Fitting a minibinder to a bacterial UPF0234 protein

An arginine stands out on one strand of the UPF0234 protein C0617_11405, a positive charge at the edge of a surface rich in acidic side chains and exposed leucines. This bacterial protein is our target, and a 78-residue minibinder approaches it with two helices. All structures and binding effects here are computed rather than measured, so they may be mistaken.

Target sequence: MPSFDIVSKADMQEVDNAVNQTSKEIAQRYDFKGTHNEIALEEDSILLLGADDYKLDAMIDVLKGKLVRRSVSPKCLDFGKKEPASGGAVRQRVAIVQGVSKEKGKEIVKIVKETKIKVQAQIMEDQVRVTGKKIDDLQEVMGLLKKKDLGIELQFVNMRS

Starting binder: QRDEEAIREARRLRFRLFRRLRRRLERKQGENSGMTEAEVFRLLRQFSRAYYQALEENPRKTPEVLRRVFRRFIRALR

The two are predicted to dock like this:
């Protein structure tokens, strides 16, 4: 039976490159000079330390610009709570979203049902599988989902006839 | 190719050693050592810079360089 999968994946090589470029720019810019501002990548999150809230937000703006230039949607970033650190500094952990969450999967299933197109949407751990008898129906659902703003970046893969 | 596999291997090692270093630095910070959060981040950035430099110079030798740099950091924390 024809099907395709809905996934959400960030290109971690490009995220790594964007974080590195952000760190280099912050080290050279005059408006960061004389203050302690740091950015580092862990396996699944970005750690930020700003000398103050303004500097932290400025680092995030730089990071987003680097991501966009590398064709990585900033929608892959899930911003954690800003927390105070010593000396008036502000820290923030930014998770890198991989996969379709259960909550987002339920939203996708609801949207698919509302189309009234004869397909089935099934949540599968970190993705959603859409199955139907007609390839044209699958392509129509895919097109509708591409137009929706779901707050995360989606990829449509594994088309099977 | 062979360089792509070497790069992937080095990246996996980089994240593993980065996490071990971060945990060690945070433990040292919690021991009332005078180590600040800014110093923890700065040392983590120094480790990351060593990774990027080693990768640019020779991807196949990057794991060796990372292990050497990691051990140097750990020894300095004693």
């Amino acid at each position: 039976m024809p099907s395709f999968d809905i996934v959400s994946k960030a290109d971690m090589q490009e995220v790594d490159n964007a974080v590195n470029q952000t760190s280099k720019e912050i080290a050279q810019r005059y408006d960061f000079k004389g203050t302690h501002n740091e950015i580092a990548l862990e396996e699944d999150s970005i750690l930020l330390l700003g000398a103050d809230d303004y500097k932290l937000d400025a680092m995030i703006d730089v990071l987003k610009g680097k991501l966009v230039r590398r064709s990585v949607s900033p929608k892959c970033l899930d911003f954690g709570k800003k927390e105070p650190a010593s000396g008036g500094a502000v820290r923030q952990r930014v998770a890198i979203v991989q996969g379709v969450s259960k909550e987002k999967g339920k939203e996708i299933v609801k949207i698919v049902k509302e189309t009234k197109i004869k397909v089935q949407a099934q949540i599968m751990e970190d993705q959603v599988r859409v199955t139907g008898k007609k390839i044209d129906d699958l392509q129509e659902v895919m097109g509708l989902l591409k137009k929706k703003d779901l707050g995360i970046e989606l990829q449509f893969v594994n088309m099977r006839s | 190719q062979r360089d792509e596999e070497a790069i992937r291997e080095a990246r996996r090692l980089r994240f593993r050693l980065f996490r071990r270093l971060r945990r060690r630095l945070e433990r040292k910070q919690g021991e009332n050592s005078g180590m600040t959060e800014a110093e923890v981040f700065r040392l983590l950035r120094q480790f990351s810079r060593a990774y990027y430099q080693a990768l640019e110079e020779n991807p196949r030798k990057t794991p060796e360089v990372l292990r050497r740099v990691f051990r140097r950091f750990i020894r300095a924390l004693r």

That arginine is the target's R91, initially paired with E37 on the binder's second helix. Along the same helix, F41 rests on the target's L47 and L49, R45 pairs with its E38, and Y52 hydrogen-bonds to its D16. The first helix brings F15, F18 and several arginines to the target's D16 and its stretch from A40 to E43. Each mutant is compared with the parent sequence, meaning the best binder so far, and every mutation is in the binder.

The first mutant, R11Y/R14K/R22H/R42H, is predicted to be damaging. In the parent sequence, R14 and R22 form salt bridges with the target's D16 and E42, while R11 and R42 only graze its Q13 and E38. The mutant has no reliable bound arrangement. Shedding positive charge opposite an acidic surface is a plausible cause, though no single mutation can be blamed.

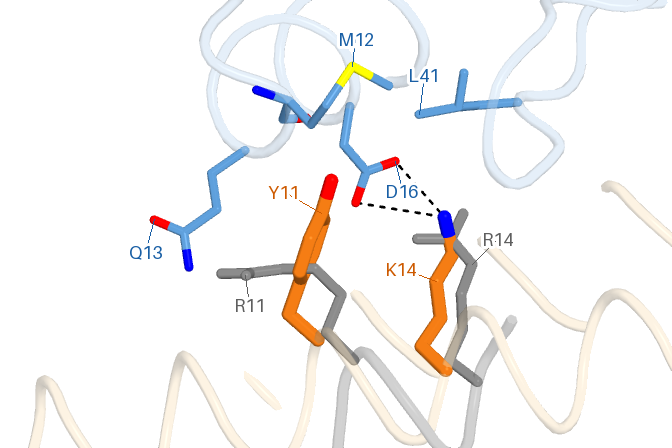
R11Y and R14K near the target's Q13 and D16, with old side chains in gray, new ones in orange and target residues in blue. These views use one predicted model apiece and draw its polar contacts as dashes; the description keeps to bonds found in a majority of the models.

E5R/S48N is predicted to be advantageous. Position 5, on the first helix, makes no lasting contact as either residue. On the second helix, S48 is also out of touch, whereas the longer asparagine just reaches the target's A40 and L41. So light a contact hardly explains the gain, and the charge reversal may contribute too. Both mutations enter the parent sequence.

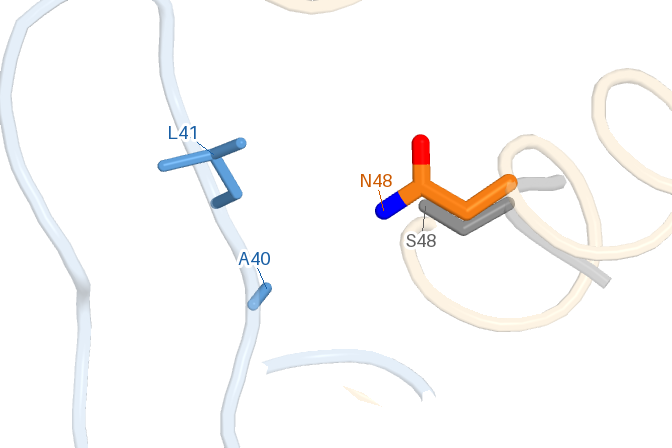
S48N beside the target's A40 and L41.

For E37D, the prediction is strongly advantageous. The glutamate offers only its salt bridge to the target's R91. Aspartate, one carbon shorter, keeps that bridge, nestles against the target's L49, A85 and S86, and hydrogen-bonds with both the side chain and backbone of S86. The binder's T36 now touches that serine as well. The shorter acid seems to let this end of the second helix sit closer without sacrificing the charge pair, and it is carried forward.

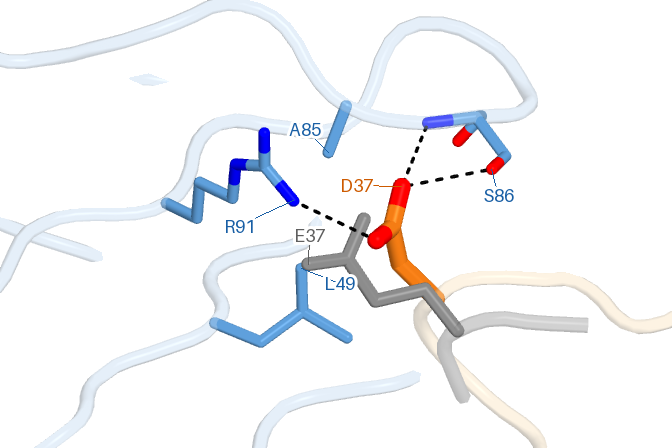
E37D among the target's L49, A85, S86 and R91.

R19M, on the first helix, is predicted to be damaging. The arginine only brushes the target's E42 and E43 in this parent sequence, and methionine makes no steady contact. Charges attract over a distance, so even a loosely placed arginine may help beside an acidic loop. The binder keeps R19.

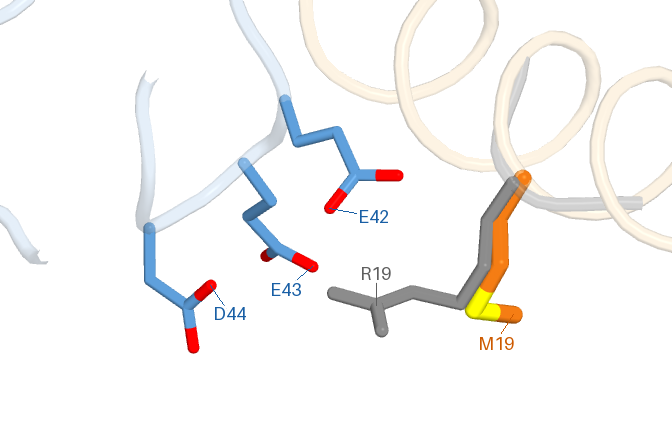
R19M opposite the target's E42, E43 and D44.

E39D is predicted to be tolerated, with essentially no change. This second-helix position has no stable contact with the target before or after, and the charge is preserved. Unlike at position 37, shortening the acid has no partner to affect. The parent sequence stays as it is.

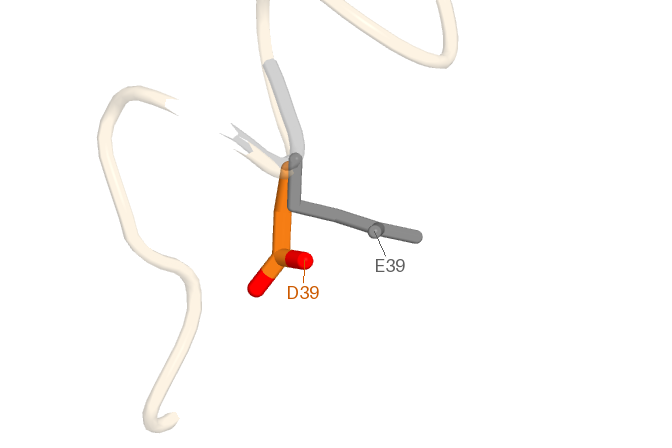
E39D, with no target residue near enough to be drawn.

Combining R19H/A38F/F41H/R42H is predicted to be severely damaging, and no convincing complex emerges. Beforehand, the binder's A38 sits against the target's H36, its F41 covers the target's E38 and L47 to L49, and its two arginines lie loosely near glutamates. A bulky ring at 38 could crowd the interface, and a polar histidine at 41 may suit leucines poorly. The lost positive charges are suspects too.

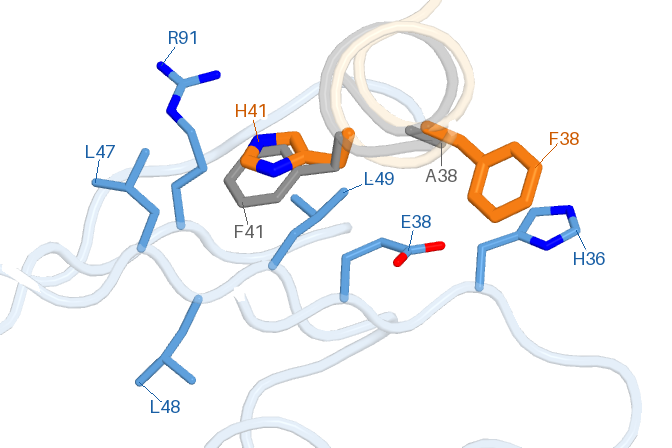
F41H and A38F facing the target's H36, E38, L47 and L49.

The conservative R42K is predicted to be tolerated. Arginine here barely reaches the target's E38, while lysine lies against the target's H36 and hydrogen-bonds to it. The new bond brings no clear benefit, perhaps because an exposed polar group can bond about as well to water. The mutation is not kept.

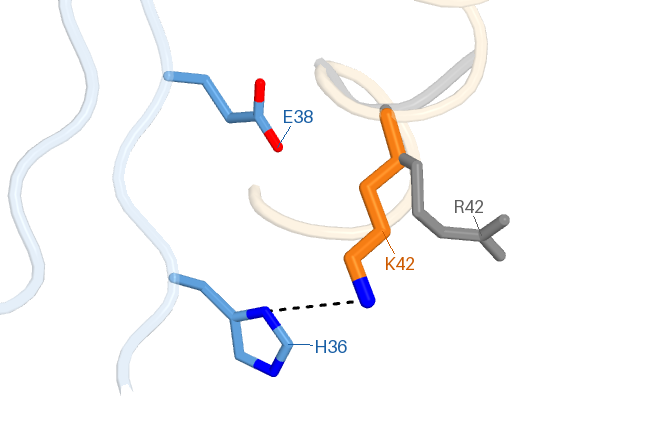
R42K near the target's H36 and E38.

With R45I, the predicted effect is very damaging. The arginine, midway along the second helix, lies against the target's E38 and forms a salt bridge with it. Isoleucine is short, branched and uncharged, and only skims the target's S23 and E38 to A40. The binder's T36 and D37 also lose some of their hold on the target's S86, which suggests that R45 helps position the whole helix.

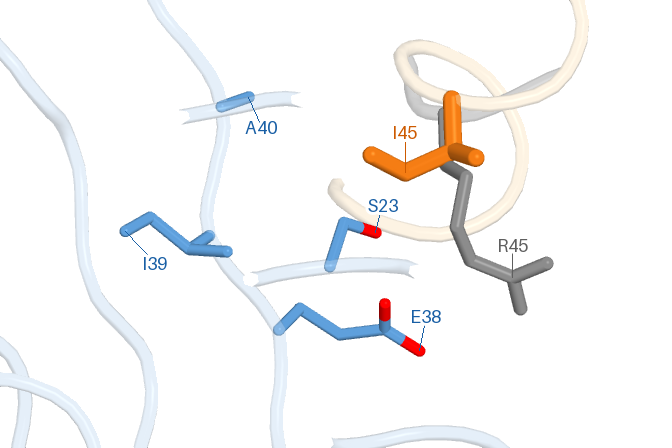
R45I over the target's S23, E38, I39 and A40.

F15R/F18W/R19K/F41Y is also predicted to be highly damaging. The binder's R15 gains a salt bridge with the target's E43 but gives up the phenylalanine's contacts with L41 and E42. W18 leaves the target's A40 and L47 while picking up L41, K19 touches nothing steadily, and Y41 spreads onto the target's I39 and A40.

The binder shifts as a whole. Its R45 finds extra contacts, but R14 loses the target's D16, T36 loses S86 and D37 loses A85. New local contacts apparently cannot pay for disturbing the established ones.

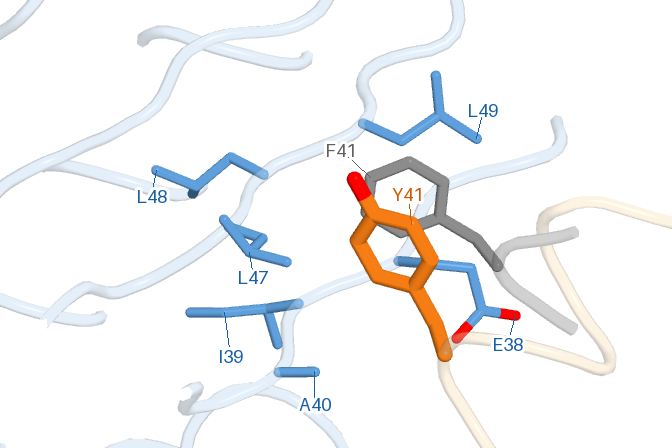
F41Y against the target's E38 to A40 and L47 to L49.

Q53E is predicted to be tolerated, making no real difference. Neither residue at this second-helix position engages the target, so the added negative charge probably sits too far away to matter. The parent sequence retains glutamine.

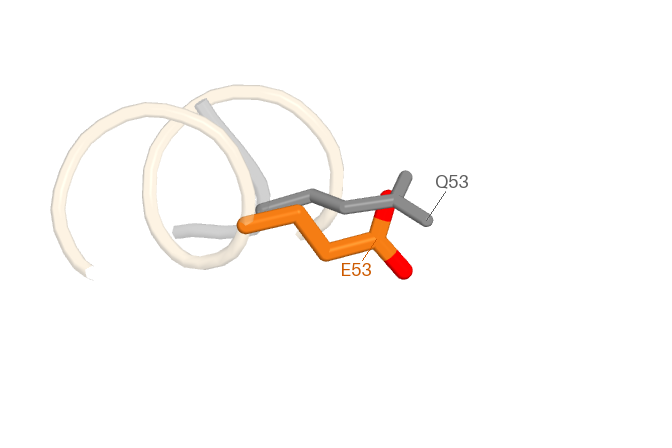
Q53E, with no target residue close enough to show.

The pair F18Q/Y52H is predicted to be damaging. F18 lies on the target's A40, E42 and L47, and glutamine keeps only E42 while adding a hydrogen bond to the backbone of L41. The binder's N48 bonds to that residue's backbone too. H52 preserves the tyrosine's hydrogen bond to the target's D16 and its contact with N20, but no longer lies snugly against D16, and the binder's D37 eases away from the target's S86. In this setting, the new polar bonds seem not to replace the lost packing.

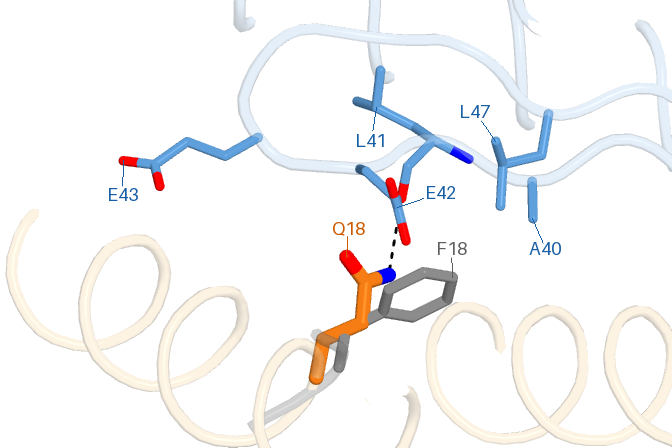
F18Q beside the target's A40 to E43 and L47.

D37A/N48G is predicted to be heavily damaging, leaving no dependable binding mode. Alanine has no carboxylate to offer the target's R91 and S86. Glycine removes the light touch on the target's A40 and L41 and tends to destabilize helices. Either mutation could contribute, although position 37 has more contacts to lose.

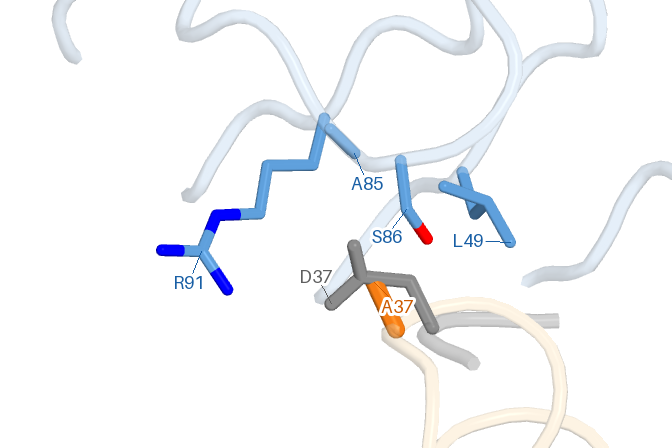
D37A near the target's L49, A85, S86 and R91.

On its own, D37L is predicted to be very damaging as well. Leucine is branched much like aspartate and still touches the target's L49 and R91, but the salt bridge and the hydrogen bonds to S86 disappear. The binder's T36 also loses the target's S86, and its F41 loses the target's L48. Taken with E37D, this suggests that the site wants both a negative charge and a short reach.

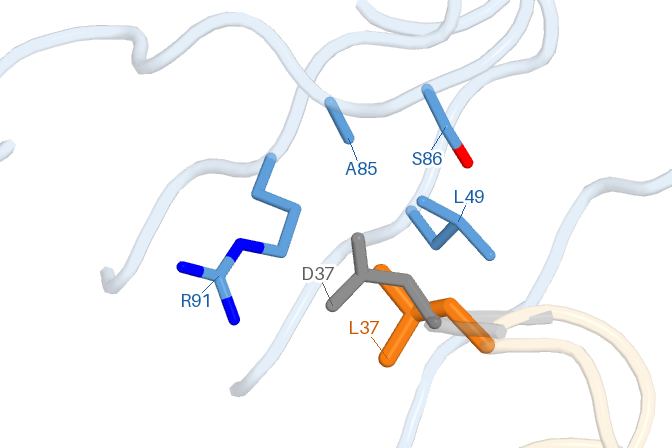
D37L among the target's L49, A85, S86 and R91.

F18Q/E39D/F41V/Y52H is predicted to be advantageous. The binder's Q18 again bonds to the backbone of the target's L41, H52 bonds to its D16, and D39 makes no contact. Valine at 41 gives up the target's L48 and L49, keeps E38 and L47, and adds I39. Nearby, the binder's A38 now reaches the target's L49, R42 settles on E38 and D37 presses against R91, although T36 leaves S86 and the backbone hydrogen bonds between D37 and S86 are lost.

Since F18Q/Y52H is unfavorable by itself and E39D is neutral, F41V is the likeliest source of the difference, perhaps by letting the helix settle differently. It is never tested alone, however, and may depend on its companions. All four mutations join the parent sequence.

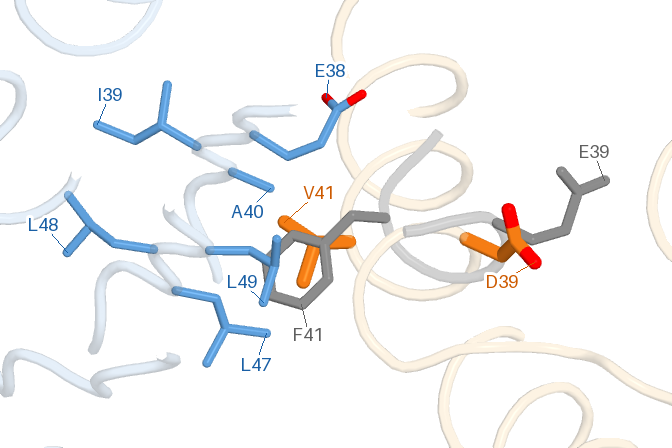
F41V and E39D, with the target's E38 to A40 and L47 to L49.

The prediction for F15A/A38V/R42P/R45M is severely damaging. Alanine at 15 abandons the target's L41 to E43, and valine at 38 loses the target's H36 and only grazes L49 and A85. P42 and M45 both touch the target's E38, but methionine cannot form the salt bridge, and proline probably strains the helix. The binder's D37 gains a bridge to the target's R93 while loosening from A85 and R91. Blame cannot be divided, but the result agrees with R45I.

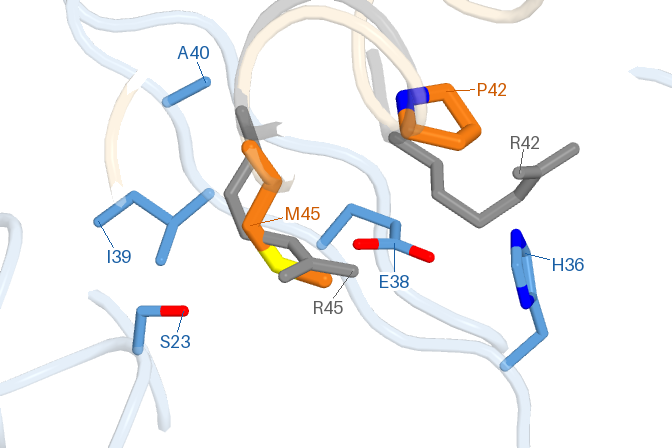
R45M and R42P near the target's H36 and E38.

V41I/R42E/A54G/R78Q is predicted to be tolerated, about level with the parent sequence. Isoleucine remains hydrophobic and trades the target's I39 for L49. The binder's new E42 puts a like charge beside the target's E38, while positions 54 and 78 stay clear of the interface. Elsewhere, the binder's R45 and H52 gain packing on the target's E38 and N20, and A38 loses H36. Gains and losses may be cancelling, and none of these mutations is kept.

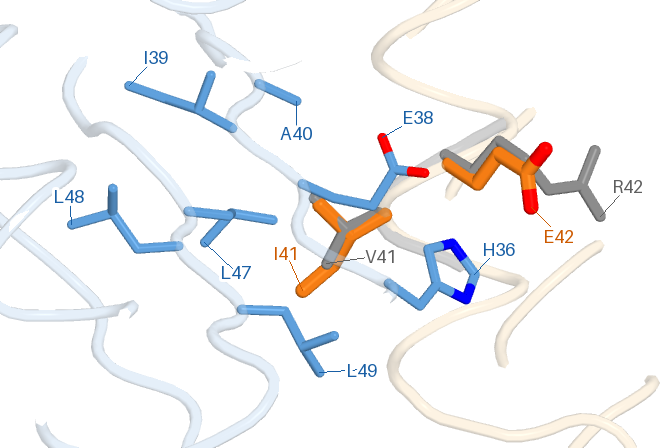
V41I and R42E facing the target's H36, E38, L47 and L49.

R42N/N48R is predicted to be strongly damaging, with no trustworthy bound structure. In the parent sequence, R42 leans on the target's E38 and N48 hydrogen-bonds to the backbone of its L41. Because position 42 accepts other residues, suspicion falls mainly on the arginine at 48, which may be too large for a spot that suits a small amide.

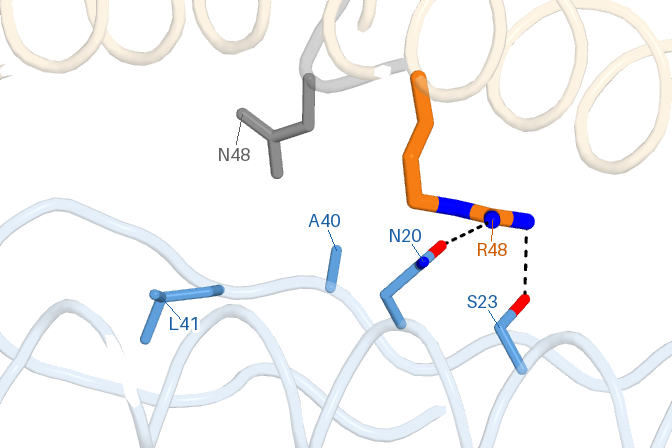
N48R near the target's N20, S23, A40 and L41.

The best design overall carries E5R/F18Q/E37D/E39D/F41V/S48N/Y52H. It is predicted to be far better than the starting binder, with a confidently modelled interface.

Final binder: QRDERAIREARRLRFRLQRRLRRRLERKQGENSGMTDADVVRLLRQFNRAYHQALEENPRKTPEVLRRVFRRFIRALR

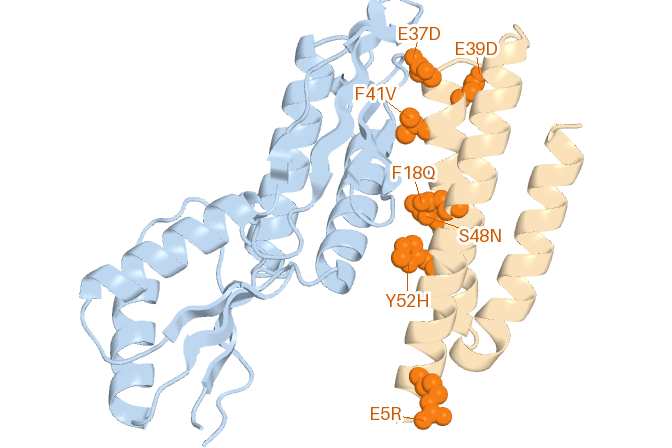
The final complex, with the target in pale blue, the binder in pale orange and side chains that differ from the start as orange spheres.

The predictions most clearly favor two charged anchors on the binder's second helix: a short acid at 37 for the target's R91, and an arginine at 45 for its E38. Between them, they favor a small residue at 38 and a hydrophobic one at 41 over the target's leucines, where valine or isoleucine serves in the later designs. Asparagine at 48 and glutamine at 18 bond to the backbone of the target's L41, and histidine at 52 bonds to its D16, though Q18 and H52 are favored only alongside V41 and D39.

On the first helix, the favored designs keep F15 against the target's L41 to E43, and arginines at 14, 19 and 22 facing its D16, E43 and E42. Binder positions 39, 42 and 53 look more forgiving. The predictions argue against hydrophobic replacements at 19, 37 or 45 and, less certainly, against bulk at 38 or 48 and proline within the second helix.